The target was an ArsC family transcriptional regulator, and the site addressed on it was a patch of loops and adjoining helices.

Target sequence: MLTIYVIHNCDTCRKAIKALDASGHPYQVHDLRKDGVSAALLEHILERVPVMTLLNKRSTTWRNLSDADKSGVDTDDLDSNKVRSLLMANPTLIKRPLLDTGDEIRVGYRDGDYDNL

Starting sequence of the 72-residue helical minibinder: SMFYAIIEILKGLSINEIKSVLDYLVENKGYSAEIMDDFHYNIVEARPELADELWDFVVKLEKRIEKREAAQ

Backbone model:
């Protein structure tokens, strides 16, 4: 089962969904902002995607975080509870879209990325 | 949707024109800080060279929205 994780008002997510529609594969949509990010969901993602790959450092949310909140996220010795709390409270810190194929989670979308599903 | 139509227009504008449109939407159409974040994200994805200048402007718009809402 394919699951795509998106945020509303995201053109790249819109393009990814159009590509999934064209593929003919059944899939589920999970909106990270509207449907939320549970601890179980986040654990599932982080088991498959490194946190430094997952972080959207271009977001206004990231840029507006205090230095104290950012501390530890950029180091090798990350406080996993701090990072998890930040991502759950601030879903816009998560790069989108994410496509969970059951075998892997693909981060981001560019034209043609879903041709090999 | 109206959001995606506006984004397609904004992607083709100069940075000063983008700022003018965003300012208009905030002052005259009541657009929220959340939607300004959404515009910023989508514009920067298409035109990453604008990231810093647009971020500076969007933060100022969001502070104006916050002050206006706190005064109500």
């Amino acid at each position: 089962m394919l699951t795509i994780y998106v945020i509303h008002n995201c053109d790249t997510c819109r393009k990814a969904i159009k590509a999934l529609d064209a593929s003919g594969h059944p899939y589920q949509v999970h909106d990270l902002r509207k449907d939320g990010v549970s601890a179980a969901l986040l654990e599932h993602i982080l088991e498959r995607v490194p946190v430094m790959t997952l972080l959207n450092k271009r977001s206004t949310t990231w840029r507006n975080l205090s230095d104290a909140d950012k501390s530890g996220v950029d180091t090798d010795d990350l406080d996993s509870n701090k990072v998890r709390s930040l991502l759950m409270a601030n879903p816009t810190l998560i790069k989108r879209p994410l496509l969970d194929t059951g075998d892997e989670i693909r981060v981001g979308y560019r034209d043609g990325d879903y041709d090999n599903l | 949707s109206m959001f995606y139509a506006i984004i397609e227009i904004l992607k083709g504008l100069s940075i000063n024109e983008i700022k003018s449109v965003l300012d208009y939407l905030v002052e005259n159409k009541g657009y929220s800080a959340e939607i300004m974040d959404d515009f910023h994200y989508n514009i920067v994805e298409a035109r990453p060279e604008l990231a810093d200048e647009l971020w500076d402007f969007v933060v100022k718009l969001e502070k104006r929205i916050e002050k206006r809402e706190a005064a109500q």

One side of the site comprised the target's H8, N9 and C10 in a loop, D11, T12 and R14 in the helix that follows, and R33 in another loop. The rest comprised the loop residues N56, R58, S59 and R96 and the helical residues T60, T61, R63, N64 and T92. The binder met this surface with helices 1, 3 and 4.

All structures and binding effects described here were inferred by computation, and none was measured. Each variant was made from, and compared with, the best design up to that point, called the parent sequence.

## Variant 1: F3Y

The replacement F3Y, in binder helix 1, was predicted to make the design bind much more weakly. F3 had rested against the target's N9, whereas the variant could not be placed reliably on the target. Tyrosine adds only a hydroxyl, so there may have been no room or hydrogen-bond partner for that group.

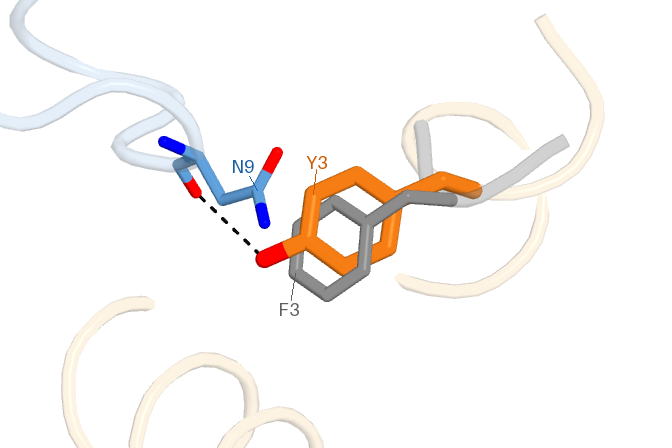
F3Y beside target N9, with the old side chain in gray, the new one in orange and the target residue in blue. The close-ups each come from a single predicted structure, whose polar contacts are dashed; the text follows the consensus of the predictions, so the two can differ.

## Variant 2: F3K

With F3K at the same position, predicted binding was also far weaker. No dependable bound arrangement emerged. A flexible, charged lysine was probably a poor substitute for the flat ring that had covered target N9.

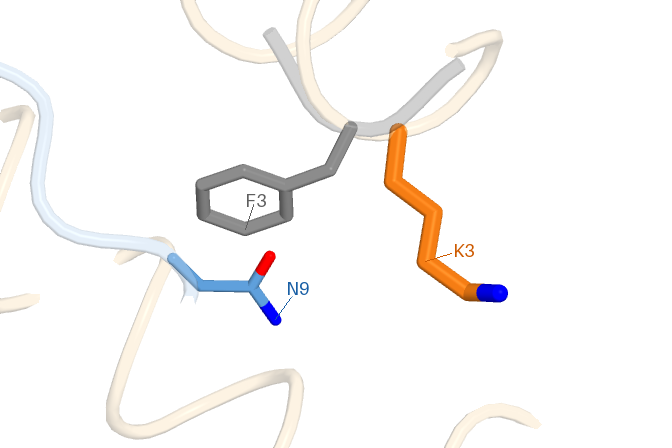
F3K near target N9, with the variant laid onto the parent's pose.

## Variant 3: Y4F

Y4F, in helix 1, left predicted binding about the same and was not kept. The binder's Y4 had hydrogen-bonded to the backbone of target N9 and C10 while lying against N9, C10, D11 and R14. Phenylalanine gave up the hydrogen bonds but preserved the packing, suggesting that the ring mattered more than its hydroxyl.

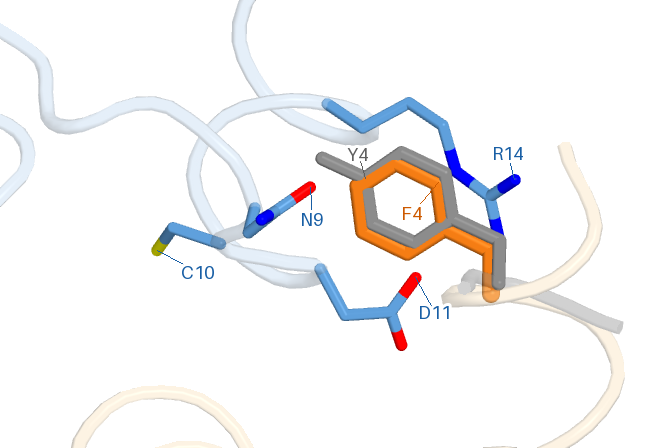
Y4F with target N9, C10, D11 and R14.

## Variant 4: S20A

The S20A variant, altered in helix 2, was predicted to bind much like the parent sequence and was set aside. Neither serine nor alanine made lasting contact with the target. A hydrogen bond appeared elsewhere, between binder E45 and target T12, without evident benefit.

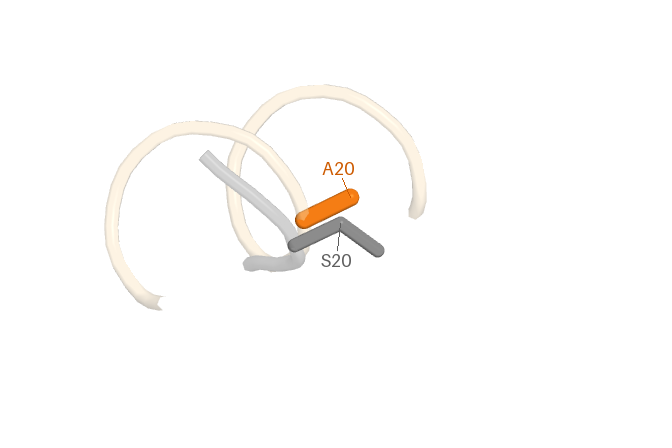
S20A, with no target residue close enough to be drawn.

## Variant 5: Y4D

Y4D gave a design predicted to bind much more weakly. The binder's tyrosine had spanned target N9, C10, D11 and R14, and with aspartate the complex became uncertain. Since phenylalanine had been tolerated, loss of the ring was a likely cause, perhaps compounded by a negative charge near target D11.

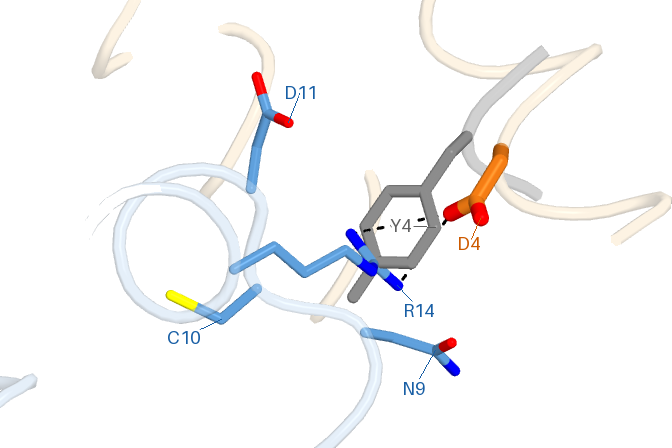
Y4D alongside target N9, C10, D11 and R14.

## Variant 6: E34K

Predicted binding weakened with E34K, in helix 3. The binder's E34 had lain against target R33 and formed a salt bridge with it, while the variant had no well-defined position on the target. Reversing the charge plausibly turned that attraction into repulsion.

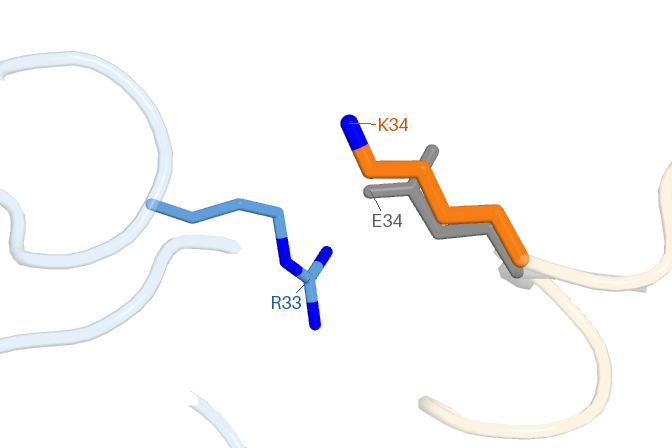
E34K and target R33.

## Variant 7: N42Q

The N42Q variant, also in helix 3, was predicted to bind far more weakly. The binder's N42 had hydrogen-bonded to the backbone of target N9 and D11, and glutamine yielded no trustworthy complex. It carries the same amide on a chain one methylene longer. Backbone partners have little freedom to adjust, so the extra length may have spoiled the geometry.

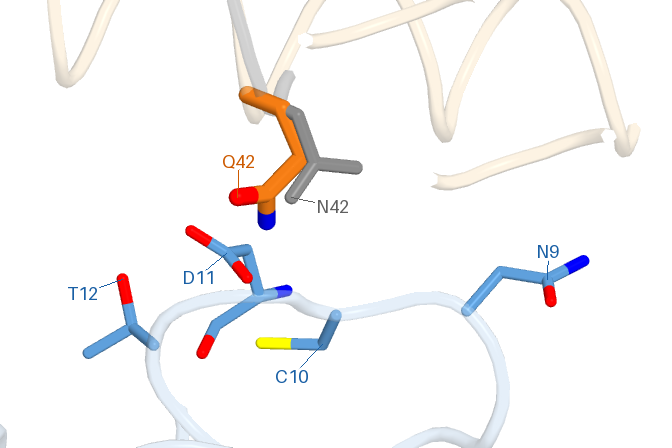
N42Q with target N9, C10, D11 and T12.

## Variant 8: E45L

E45L, further along helix 3, caused a large drop in predicted binding. The binder's E45 had only grazed target T12, yet the leucine variant could not be positioned with confidence. So slight a contact did not explain the loss, although a polar side chain may suit this edge of the interface.

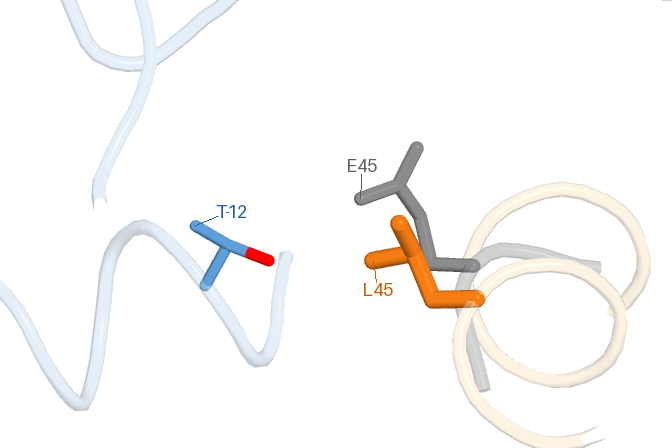
E45L next to target T12.

## Variant 9: E34W

With E34W, the binder was predicted to bind more weakly. Tryptophan can stack against arginine, but no reliable arrangement emerged to replace the salt bridge between binder E34 and target R33. Together with E34K, this suggested that the position depended on its negative charge.

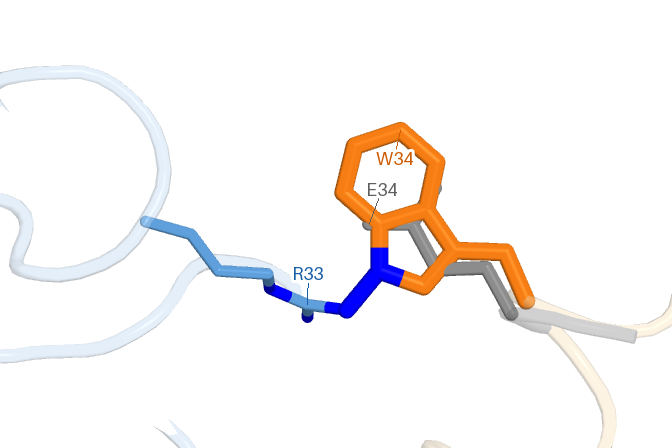
E34W beside target R33.

## Variant 10: W55N

W55N, in helix 4, made no appreciable difference to predicted binding and was not carried forward. The binder's W55 had packed against target T60 and R63. Asparagine kept the R63 contact, lost that with T60 and hydrogen-bonded to the backbone of target R58. Nearby, binder H40 gained packing with target S59, binder V58 met target T60, and binder D56 formed a salt bridge with target R63. The gains and the loss may have offset each other.

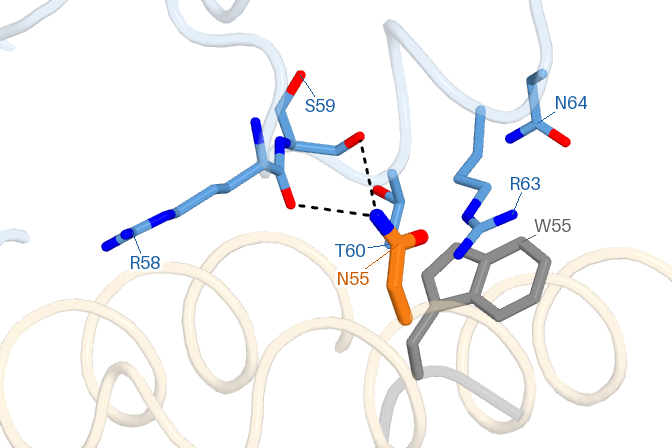
W55N with target R58, S59, T60, R63 and N64.

## Variant 11: D38H

Much weaker binding was predicted for D38H, in helix 3. The binder's D38 had linked separate target loops, packing against and hydrogen-bonding to N9 while forming a salt bridge with R33. The variant's placement was unresolved. Histidine is bulkier and lacks the negative charge, so it probably could not serve both partners.

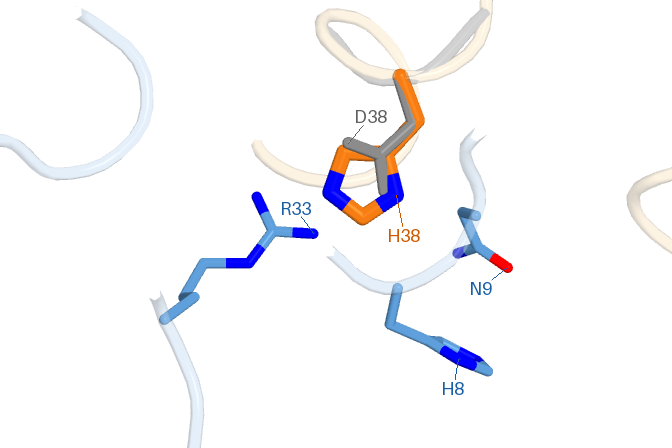
D38H near target H8, N9 and R33, with the variant laid onto the parent's pose.

## Variant 12: E62N

Predicted binding was essentially unchanged by E62N, in helix 4, and the parent sequence stood. Neither the glutamate nor the shorter, neutral asparagine engaged the target consistently, which fitted the lack of an effect.

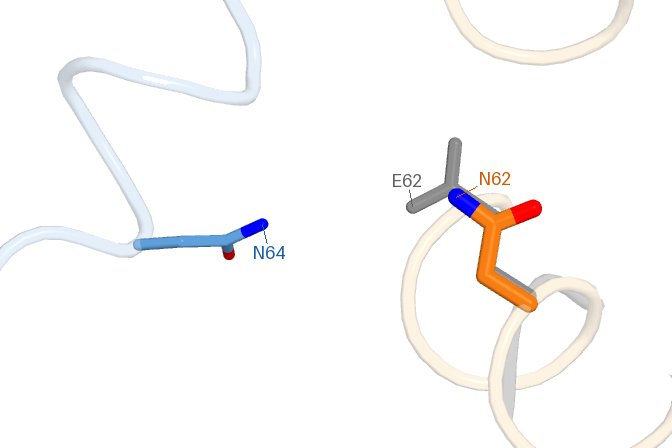
E62N and target N64.

## Variant 13: Y41L

The helix 3 variant Y41L was predicted to bind more weakly. The binder's Y41 had leaned on target R96, and with leucine the bound arrangement was in doubt. An aromatic face pairs well with arginine's flat, charged group, which a branched aliphatic side chain would be unlikely to match.

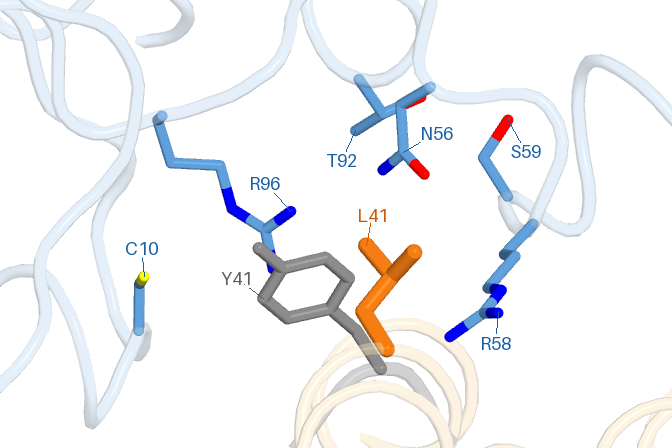
Y41L among target C10, N56, R58, S59, T92 and R96.

## Variant 14: W55V

With W55V, the design was predicted to bind much more tightly, and it became the parent sequence. Valine preserved tryptophan's packing against target T60 and R63. Binder H40 gained contact with target S59, as did binder V58 with target T60, and the salt bridge to target R63 passed from binder D52 to D56.

The same neighboring contacts had appeared with W55N, so they alone did not account for the gain. A smaller residue may have let the surrounding binder surface settle closer in both cases, with only valine also keeping a nonpolar contact with target T60.

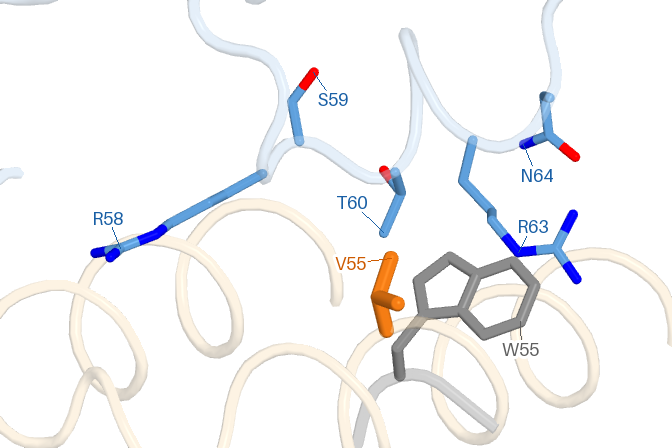
W55V with target R58, S59, T60, R63 and N64.

## Variant 15: I7L

I7L, in helix 1, tightened predicted binding and was carried forward alongside W55V. The binder's I7 had made no persistent target contact, and leucine only brushed target D11. Binder K11 also ceased to sit close to the like-charged target K15. Leucine's greater preference for helices or the relief of that repulsion may have helped, but the contacts did not establish a cause.

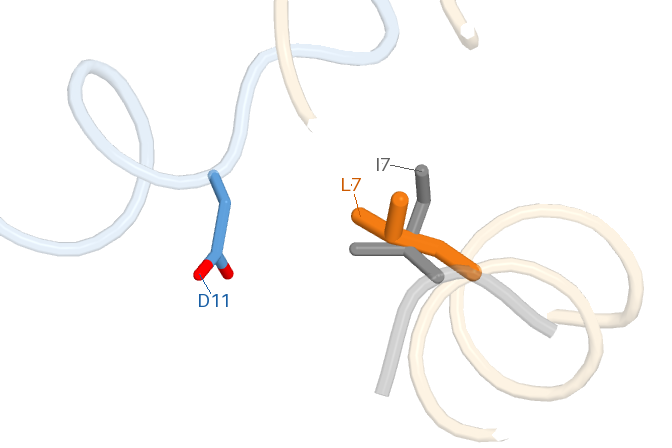
I7L near target D11.

## Variant 16: F3T

The F3T variant was predicted to bind far more weakly than the parent sequence. Threonine still touched target N9, as phenylalanine had, so a change of partner did not explain the result. Read with F3Y and F3K, it suggested that binder position 3 needed a large, wholly nonpolar side chain, whether for the interface or for the binder's own packing.

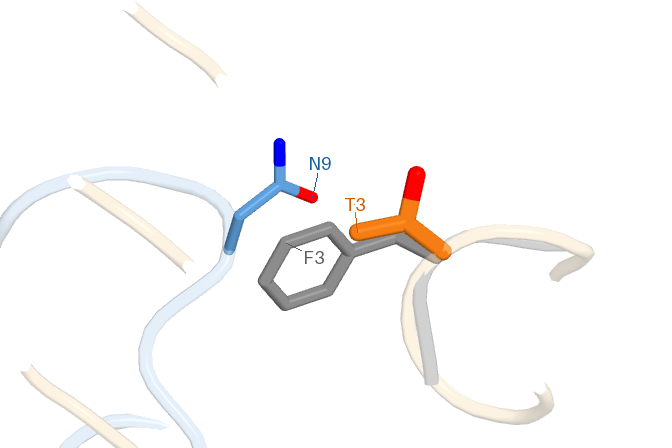
F3T beside target N9.

## Variant 17: V55D

V55D weakened predicted binding, so valine stayed. Aspartate formed salt bridges with target R58 and R63 and still lay against R63, but lost valine's packing with target T60. Binder H40 shifted from target S59 to R58, and binder D37 lost a salt bridge with target R33. The new charge pairs apparently did not repay those losses and the cost of drawing a carboxylate out of water.

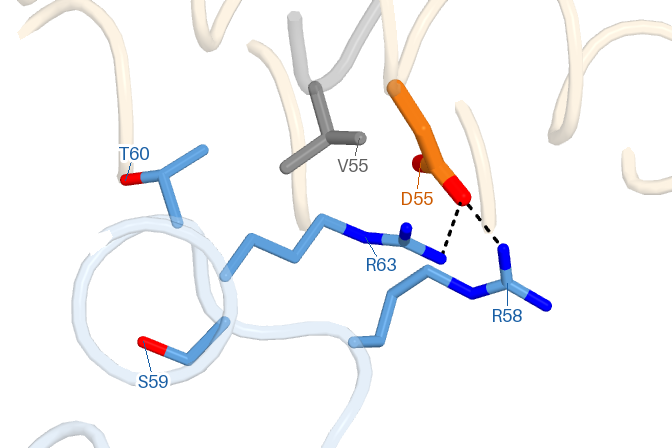
V55D with target R58, S59, T60 and R63.

## Variant 18: E62Q

Tighter binding was predicted for E62Q, and the replacement was kept. In this parent sequence, binder E62 already hydrogen-bonded to target T60. Glutamine retained that bond and added another to target N64, plausibly because its amide has the same reach and can both donate and accept. E62N had been tested before W55V and I7L, when the position lacked steady contact, so the difference between the amides could not be assigned to length alone.

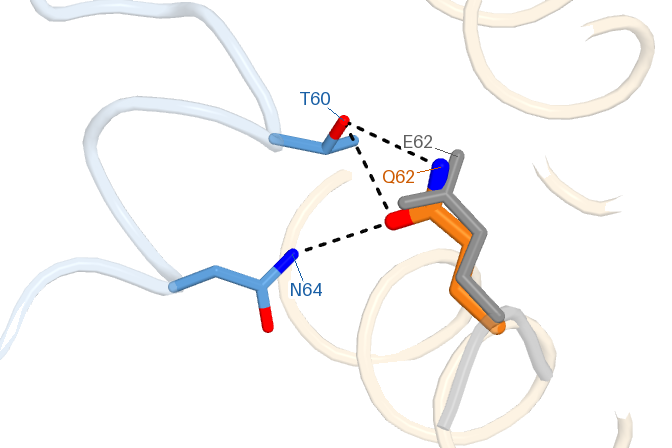
E62Q with target T60 and N64.

## The resulting design

The best design overall was I7L+W55V+E62Q. It was predicted to bind much more tightly than the starting sequence, and its interface was modelled with confidence.

Final sequence: SMFYAILEILKGLSINEIKSVLDYLVENKGYSAEIMDDFHYNIVEARPELADELVDFVVKLQKRIEKREAAQ

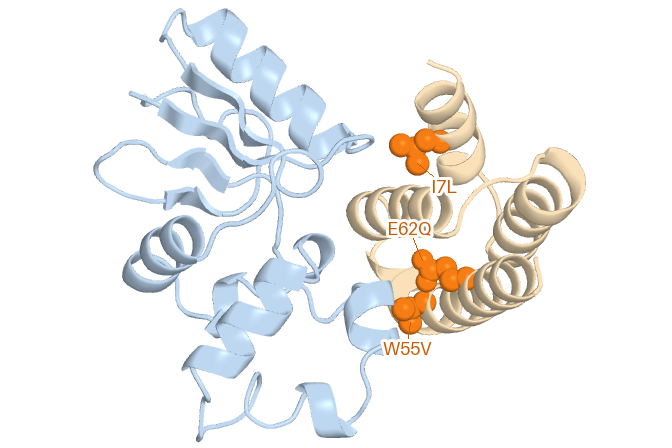
The whole final complex, with the target in pale blue, the binder in pale orange and the side chains changed by I7L+W55V+E62Q as orange spheres.

## What the target wanted from a binder

Around target N9 to R14, the predictions favored aromatic packing and precisely placed polar groups. On the binder, that meant phenylalanine at position 3, tyrosine or phenylalanine at 4, and asparagine at 42 to meet the target backbone. Leucine was preferred to isoleucine at 7. The target's arginines called for different partners: R33 was best served by the acidic binder residues E34 and D38, and R96 by the ring of binder Y41.

Around target T60, R63 and N64, the predictions favored a compact, nonpolar valine at binder position 55 and a hydrogen-bonding glutamine at 62. Binder D37, H40, D56, V58 and V59 also contacted this region in the final model, although their preferences were not tested.

The predictions argued against removing the rings at binder positions 3, 4 and 41, giving up the acids at 34 and 38, or placing leucine at 45 or aspartate at 55. Near target N9, even conservative replacements could be costly: an added hydroxyl at binder position 3 or an added methylene at 42 was enough to weaken predicted binding sharply.